The target was a Methanobrevibacter protein of the alpha/beta hydrolase fold family.

Target sequence: MSKIEVNSINVNYEIKGEGYPVVLIHGLAEDLHYWTYISNYLKDYFKVVSIDLRGHGKSESGEDTISIELFADDIYKLLKKLDINQTNIIGYSLGGQVAIESVIEHPGLYNKLVLISTFSQMEDEMKETFKRMYDSSAIDYELFFDTIIQYILPDDMLVQYKDRLNRSKKELKNSKDIDFIHNTLYSCSIFNATDELEKIQNDTLILYGKDDPIIPKKATDRLNNNIKNSRLVKFEDTKHNVLIKKNFDKAKVIIKDFLEE

Starting minibinder: RRVFRSAGEARAWQERQRRENTAAFFMHLLQSPGADLDEDEEELFETFKSFFEDDPDLTEEEARELFEEFMEDFRKEMEEN

Predicted complex (target, then binder):
Amino acid sequence: MSKIEVNSINVNYEIKGEGYPVVLIHGLAEDLHYWTYISNYLKDYFKVVSIDLRGHGKSESGEDTISIELFADDIYKLLKKLDINQTNIIGYSLGGQVAIESVIEHPGLYNKLVLISTFSQMEDEMKETFKRMYDSSAIDYELFFDTIIQYILPDDMLVQYKDRLNRSKKELKNSKDIDFIHNTLYSCSIFNATDELEKIQNDTLILYGKDDPIIPKKATDRLNNNIKNSRLVKFEDTKHNVLIKKNFDKAKVIIKDFLEE
Amino acid sequence: RRVFRSAGEARAWQERQRRENTAAFFMHLLQSPGADLDEDEEELFETFKSFFEDDPDLTEEEARELFEEFMEDFRKEMEEN
């Protein structure tokens, strides 16, 4: 892993493989390890750039007001410093909003866009779930963890690993910046790029889970209806995390074939 | 670099870091294709080590011991539930 200074912070990143670039942007409270299995697969075909967003993983938080636009500017400046002038981009959840914003702001930099479990604006049916995540993150990491893990993991895993999950959240709380997470949730909730989606001329692939408790179908349809050259892929029996084991073999091939078209 | 006031403080910090990194690896396994552990154990060990890049004093042997301890407990939990 390597670090590079952009916008007065050191940003952590990892590069695997050679060829045409693809940038991978993780979700809230995660880091570039989210992409381990995808990047190990894609590195045989692409130069894969995985990034820790500001305030996540090994990247610094800085003191600037948090916004999706700030995250998008960080990515842009990192890519410029890496001398990457054209790239594909893949964004998951928060990282999807960052990818949307970056493509809108820098259309000539990006070729293909992959959006996973993400949205362009809050829908009414998202407000209760976002309120629970926002309120719990205002209290502490453990309560936030208990709130979000049910949206991410299958129910059988929640039962099977209950004791280990409880121990793990206590260990993780010391490495997570809950205040930064809380402020980033606010930024996600006020982000609205819907009226600018029509500017996206890029070929776009949208992956979503049918049972995603965070991102309703209406939010996914809003992306698909407003991005001209987009297509949807639905994953049955799937919550917020699309790239779980049962989906991975199908998802990785769909993504790779899309990026190669 | 961190500066510690005592050897006891340094050991406590190191132990906490290793528990945090082990917990991060556990969450990674649950949220990823590796959750059922069908993969090559050496590839999984390399992924495990990547979560400890912030611990420069961790030796290969110590990393292997932590990994084997984790895997024993994780397999037991898979079987009990």
């Amino acid at each position: 892993m390597s670090k590079i200074e952009v916008n007065s912070i050191n940003v952590n990143y990892e590069i695997k493989g050679e060829g045409y670039p693809v940038v991978l942007i993780h979700g809230l409270a995660e880091d570039l390890h989210y992409w381990t299995y995808i990047s190990n697969y894609l590195k045989d075909y692409f130069k894969v750039v995985s990034i820790d967003l500001r305030g996540h993983g090994k990247s610094e938080s800085g003191e600037d007001t948090i916004s999706i636009e700030l995250f998008a500017d960080d990515i842009y400046k990192l890519l410029k410093k890496l001398d990457i002038n054209q790239t594909n981009i893949i964004g998951y959840s928060l990282g999807g909003q960052v990818a949307i914003e970056s493509v809108i702001e820098h259309p000539g930099l990006y070729n293909k866009l992959v959006l996973i479990s993400t949205f362009s604006q809050m829908e009414d049916e998202m407000k209760e779930t976002f309120k629970r995540m926002y309120d719990s993150s205002a209290i502490d990491y453990e309560l936030f963890f208990d709130t979000i893990i049910q949206y991410i993991l299958p129910d059988d895993m929640l039962v099977q690993y209950k004791d280990r999950l409880n121990r793990s959240k206590k260990e993780l709380k010391n490495s997570k910046d809950i205040d930064f997470i809380h402020n980033t949730l606010y930024s996600c909730s006020i982000f609205n790029a819907t009226d600018e989606l029509e500017k996206i001329q890029n070929d776009t692939l949208i992956l979503y889970g049918k049972d995603d408790p965070i991102i309703p179908k209406k939010a996914t349809d809003r992306l698909n209806n407003n991005i001209k050259n987009s297509r949807l892929v639905k994953f049955e029996d799937t919550k917020h995390n699309v790239l779980i084991k049962k989906n991975f073999d199908k998802a990785k091939v769909i993504i790779k074939d899309f990026l190669e078209e | 670099r961190r500066v510690f006031r005592s050897a006891g403080e340094a050991r406590a910090w190191q132990e906490r870091q290793r528990r945090e990194n082990t917990a991060a690896f556990f969450m990674h396994l649950l949220q990823s294709p590796g959750a059922d552990l069908d993969e090559d154990e050496e590839e999984l060990f390399e992924t495990f080590k990547s979560f400890f890049e912030d611990d420069p004093d961790l030796t290969e042997e110590e990393a292997r011991e932590l990994f084997e301890e984790f895997m024993e407990d994780f397999r037991k939990e898979m079987e009990e539930n």

Every structure and every effect on binding described here was predicted by computer, and none was measured.

The first design carried M27T and P33I. The binder's Met27, in its first helix, had rested against the target's Phe145 and Leu165, and its loop residue Pro33 against the target's Tyr37 and Phe248. What this pair did to predicted binding was reduce it sharply. Thr27 only grazed the target, and Ile33 kept Tyr37 but lost Phe248. Both plausibly gave up hydrophobic contact, so neither could be blamed alone.

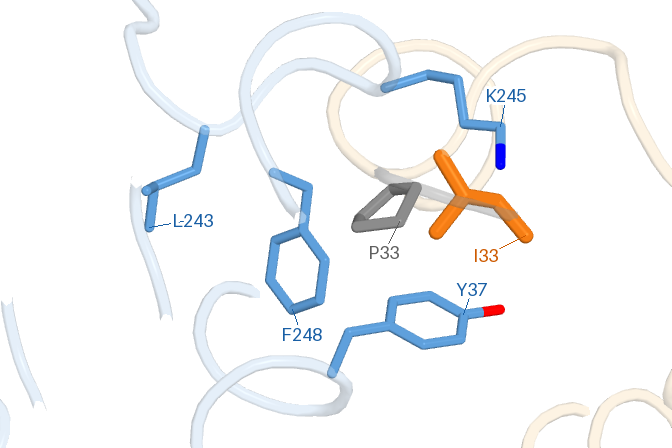
P33I beside the target's Tyr37, Leu243, Lys245 and Phe248, with the old side chain gray, the new one orange and target residues blue. In every panel, a dashed line is a polar contact in that particular model; the text counts only contacts that most of the models share.

Next came F26S, at a first-helix ring that had lain against the target's Tyr161, Arg164, Leu165 and Ser168. Against the start, it was predicted to make a better binder, and it was carried forward. Ser26 hydrogen-bonded to Arg164, while the binder's Met27 and Leu30 reached the target's Ser168 and Met157, respectively. Removing the bulky ring may have let the helix settle closer.

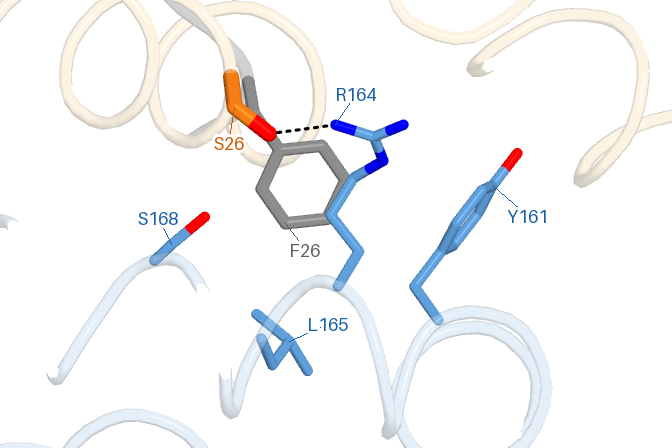
F26S with the target's Tyr161, Arg164, Leu165 and Ser168.

P33Q and E77G were then tried together. Pro33 had touched the target's Tyr37 and Phe248, while Glu77, in the binder's third helix, had formed salt bridges with the target's Arg164 and Arg167. According to the model, binding fell steeply. The binder could not be placed reliably, so blaming lost packing or lost charge pairing remained guesswork.

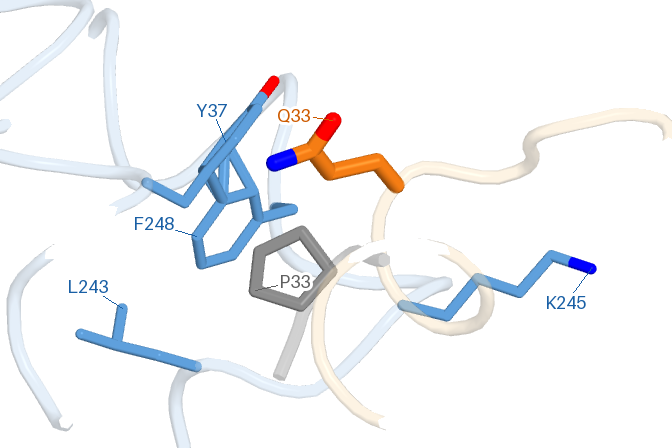
P33Q with the target's Tyr37, Leu243, Lys245 and Phe248.

H28S replaced a first-helix histidine that had hydrogen-bonded to the backbone of the target's His33 and touched its Thr36 and Tyr37. With this mutation, binding would probably have been about the same, and it was not kept. Ser28 hydrogen-bonded to Tyr37, perhaps making up for what was lost.

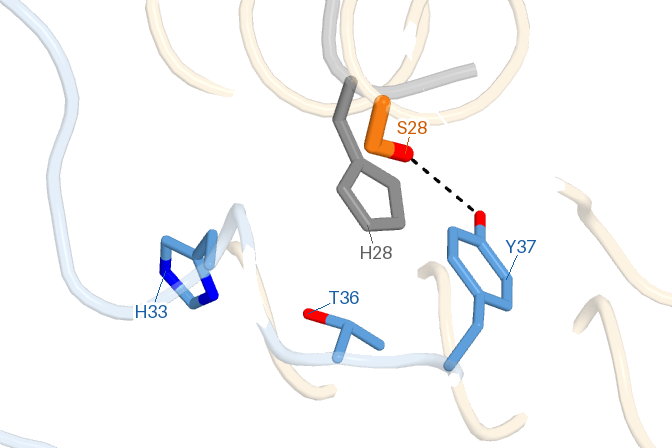
H28S with the target's His33, Thr36 and Tyr37.

D38M removed a loop aspartate that had paired with the target's Lys245. The computed comparison with the best design so far came out roughly even, and Asp38 stayed. Methionine found no lasting partner, which suggested that this salt bridge was dispensable.

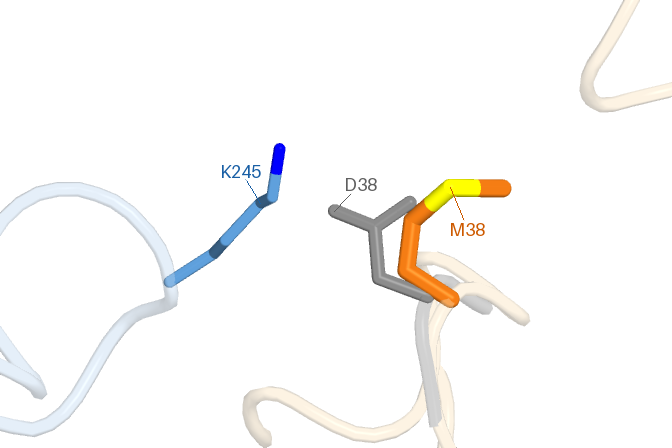
D38M with the target's Lys245.

D36N changed a nearby loop aspartate, also salt-bridged to the target's Lys245. Predicted affinity approximately matched the best design so far, and the mutation was set aside. Asn36 made no persistent contact, but the binder's Asp38 may have sufficed to balance the lysine.

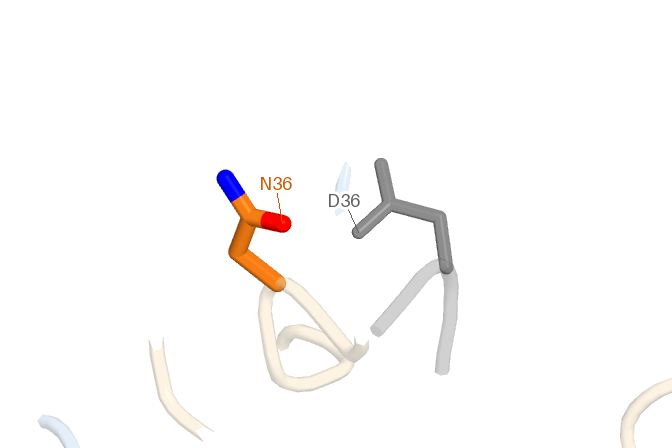
D36N, with the previous binder overlaid on the new pose and no target residue near enough to draw.

E20M altered a first-helix glutamate that had touched the target's Asn174. Its modelled effect was a large loss of binding. Met20 had no steady contact, and the binder adopted a different pose. A hydrophobic side chain may have suited this polar spot poorly, although the lost contact hardly explained so much change.

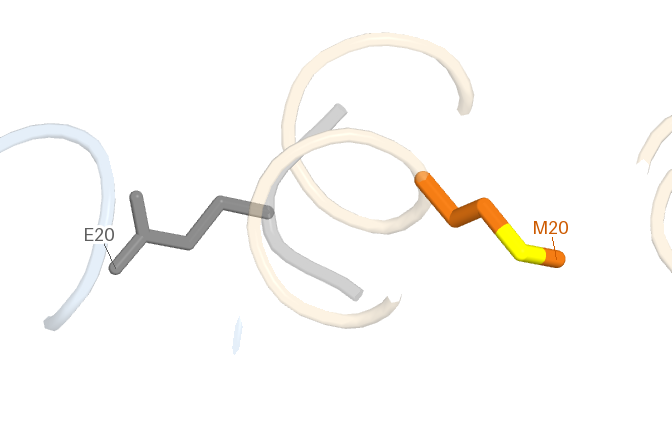
E20M, with the previous binder overlaid on the new pose and no target residue within drawing range.

The next design combined L30N and F74E. The binder's Leu30, in the first helix, had nestled among the target's Met157, Tyr161, Arg164 and Leu165, and its third-helix Phe74 had shared Tyr161 and Arg164. Against the best design so far, this was predicted to be a poorer binder. Asn30 hydrogen-bonded to Arg164, and Glu74 formed salt bridges with the target's Arg164 and Arg167, but neither touched Tyr161. The polar gains apparently did not repay the lost hydrophobic packing.

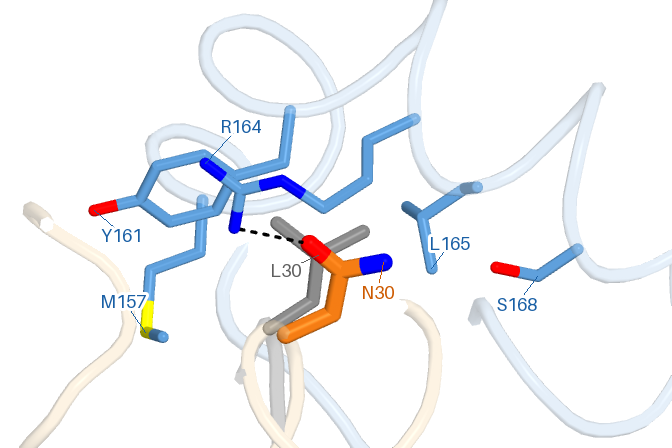
L30N with the target's Met157, Tyr161, Arg164, Leu165 and Ser168.

A24I and L30D followed, both in the first helix. Ala24 had just brushed the target's Leu172, while Leu30 had filled the patch around the target's Met157 and Leu165. According to the model, binding decreased greatly. Ile24 pressed against Leu172 and Asp30 paired with the target's Arg164, but the pose shifted and the binder's Met27 and His28 lost contacts. A charge in a largely hydrophobic site was a likely cause, though added bulk at position 24 could have contributed.

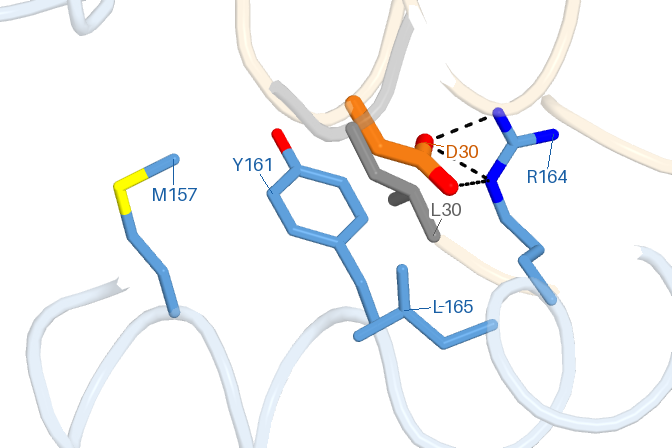
L30D with the target's Met157, Tyr161, Arg164 and Leu165.

Then came G34A and E80A. The binder's loop residue Gly34 had scarcely reached the target's Tyr37, and its third-helix Glu80 had no regular partner. With both mutations, binding would probably have improved, and both were carried forward. Ala34 now lay against Tyr37, while Ala80 still made no steady contact. The methyl group against the ring offered a plausible explanation, but neither mutation was tested alone.

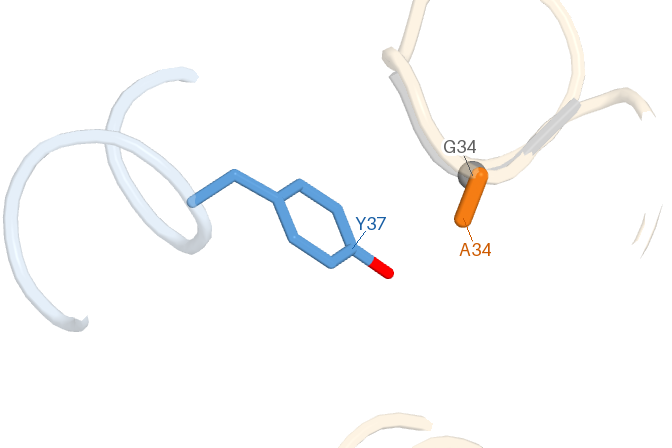
G34A with the target's Tyr37.

S26D and Q31F changed two first-helix residues. Ser26 had hydrogen-bonded to the target's Arg164, while Gln31 had touched the target's Ile152 and made a backbone hydrogen bond to its Asn241. Computed binding came out far below the best design so far. Asp26 formed a salt bridge with Arg164, and Phe31 kept the backbone bond but traded Ile152 for the target's Ile149 and Leu153. The binder's Leu30, Asp38 and Phe70 lost contacts, so either larger side chain may have disturbed the surrounding fit.

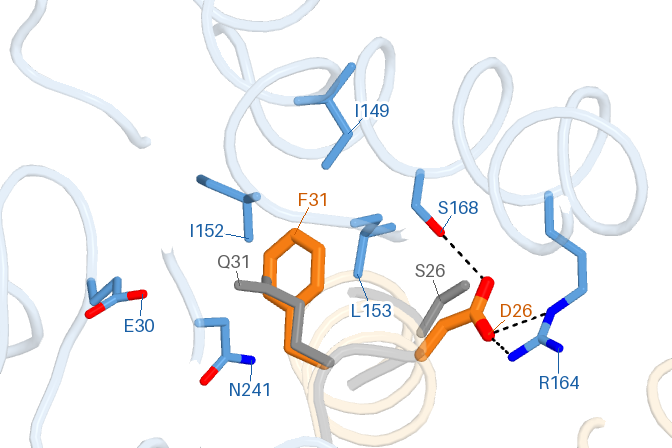
Q31F and S26D with target residues including Ile149, Ile152, Leu153, Arg164, Ser168 and Asn241.

E39V replaced a loop glutamate that had leaned on the target's Tyr37. Predicted affinity increased, and this became the best design so far. Val39 had no lasting target contact, though the binder's Ser50 gained a hydrogen bond to the target's His33. The benefit may have been indirect, since the local contacts did not explain it.

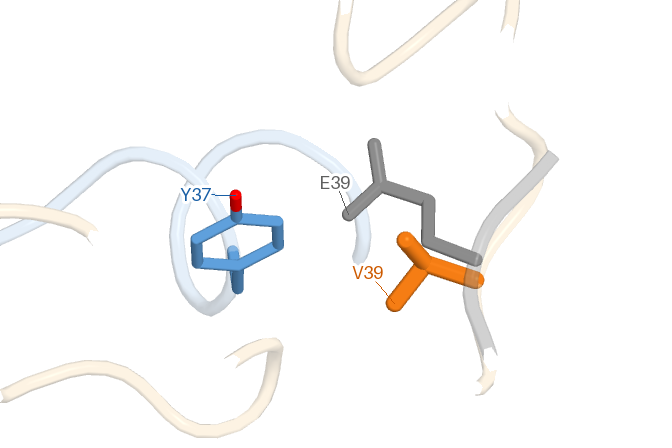
E39V with the target's Tyr37.

P33F exchanged the loop proline that had sat against the target's Tyr37 and Phe248. What it did in the prediction was weaken binding severely. Phe33 merely skimmed the target's Met157 and Lys245, and the binder's Ala34 came away from Tyr37. Proline's compact, rigid ring probably held the loop against those aromatic residues.

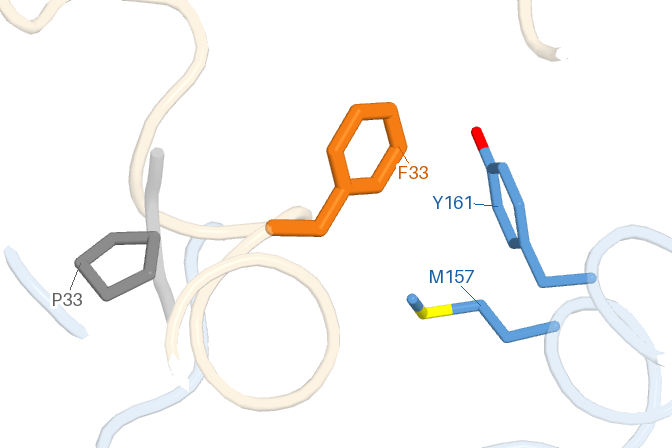
P33F with the target's Met157 and Tyr161, the previous binder overlaid on the new pose.

D36W returned to a loop aspartate paired with the target's Lys245. Against the best design so far, it was expected to bind less well. Trp36 found no steady partner, the binder's Pro33 and Ala34 lost the target's Tyr37, and Asp38 lost its salt bridge. Since asparagine had been tolerated here, distortion of the loop by a bulky ring seemed a likelier cause than the missing charge.

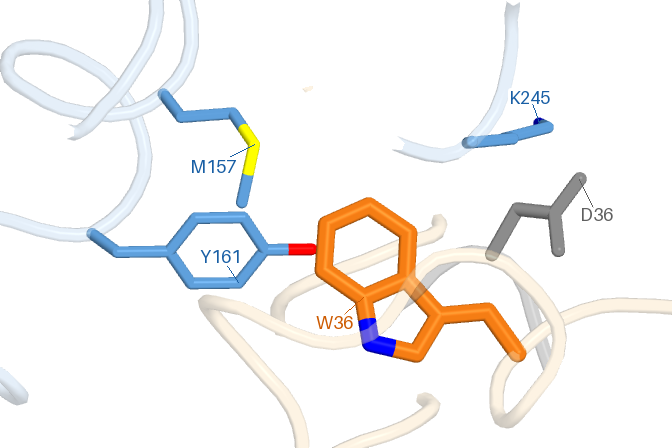
D36W with the target's Met157, Tyr161 and Lys245.

M27I changed the methionine that had touched the target's Phe145, Leu165 and Ser168. According to the model, binding was essentially unaffected, and Met27 stayed. Ile27 retained Phe145 and Ser168, suggesting that another hydrophobic residue of similar size could serve.

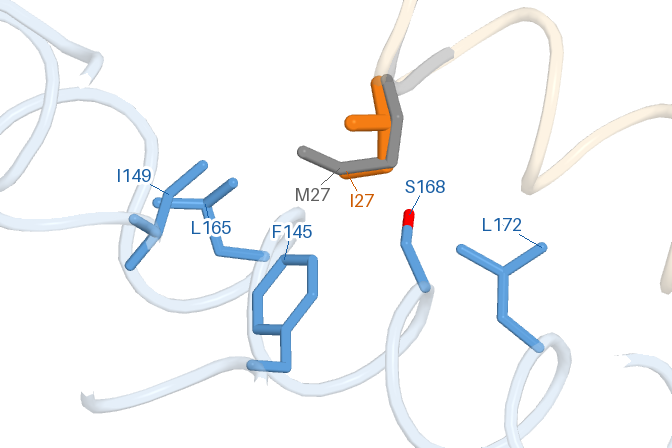
M27I with the target's Phe145, Ile149, Leu165, Ser168 and Leu172.

E53D shortened a loop glutamate that had touched the target's Met1 and formed a salt bridge with its Lys58. Binding would probably have changed little, and the mutation was not kept. Asp53 hardly reached either residue, so those contacts seemed to matter little.

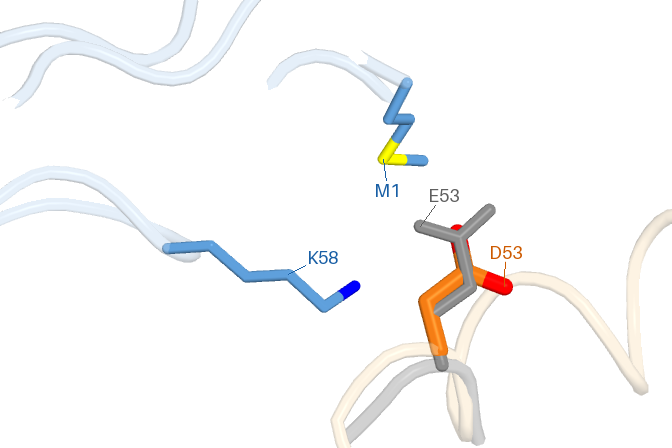
E53D with the target's Met1 and Lys58.

The best design overall carried F26S, G34A, E39V and E80A. It was predicted to bind far better than the start, with a confidently modelled interface.

Its sequence: RRVFRSAGEARAWQERQRRENTAAFSMHLLQSPAADLDVDEEELFETFKSFFEDDPDLTEEEARELFEEFMEDFRKEMEAN

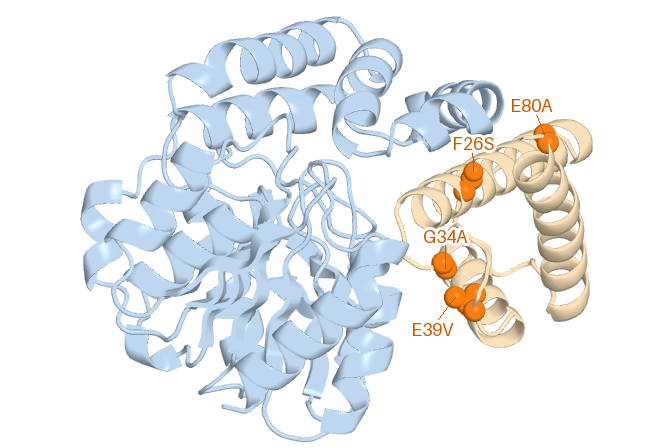
The whole complex, with the target pale blue, the binder pale orange and side chains that differ from the start as orange spheres.

For this target, the predictions favored a first helix with a small polar serine at 26 and hydrophobic side chains at 27 and 30, facing the target's Phe145, Met157, Tyr161 and Leu165. In the following loop they favored proline at 33 against the target's Tyr37 and Phe248, and valine over glutamate at 39. The binder's Gln31, Ala34, aromatic Phe74 and acidic Glu77 also belonged to the preferred interface, although each was tested only in a paired mutation.

The predictions tolerated individual changes at binder positions 28, 38 and 53, and asparagine at 36. They disfavored methionine at 20, large aromatic rings at 33 or 36, and designs that traded hydrophobic packing at 27, 30 or 74 for polar side chains, even when new salt bridges formed.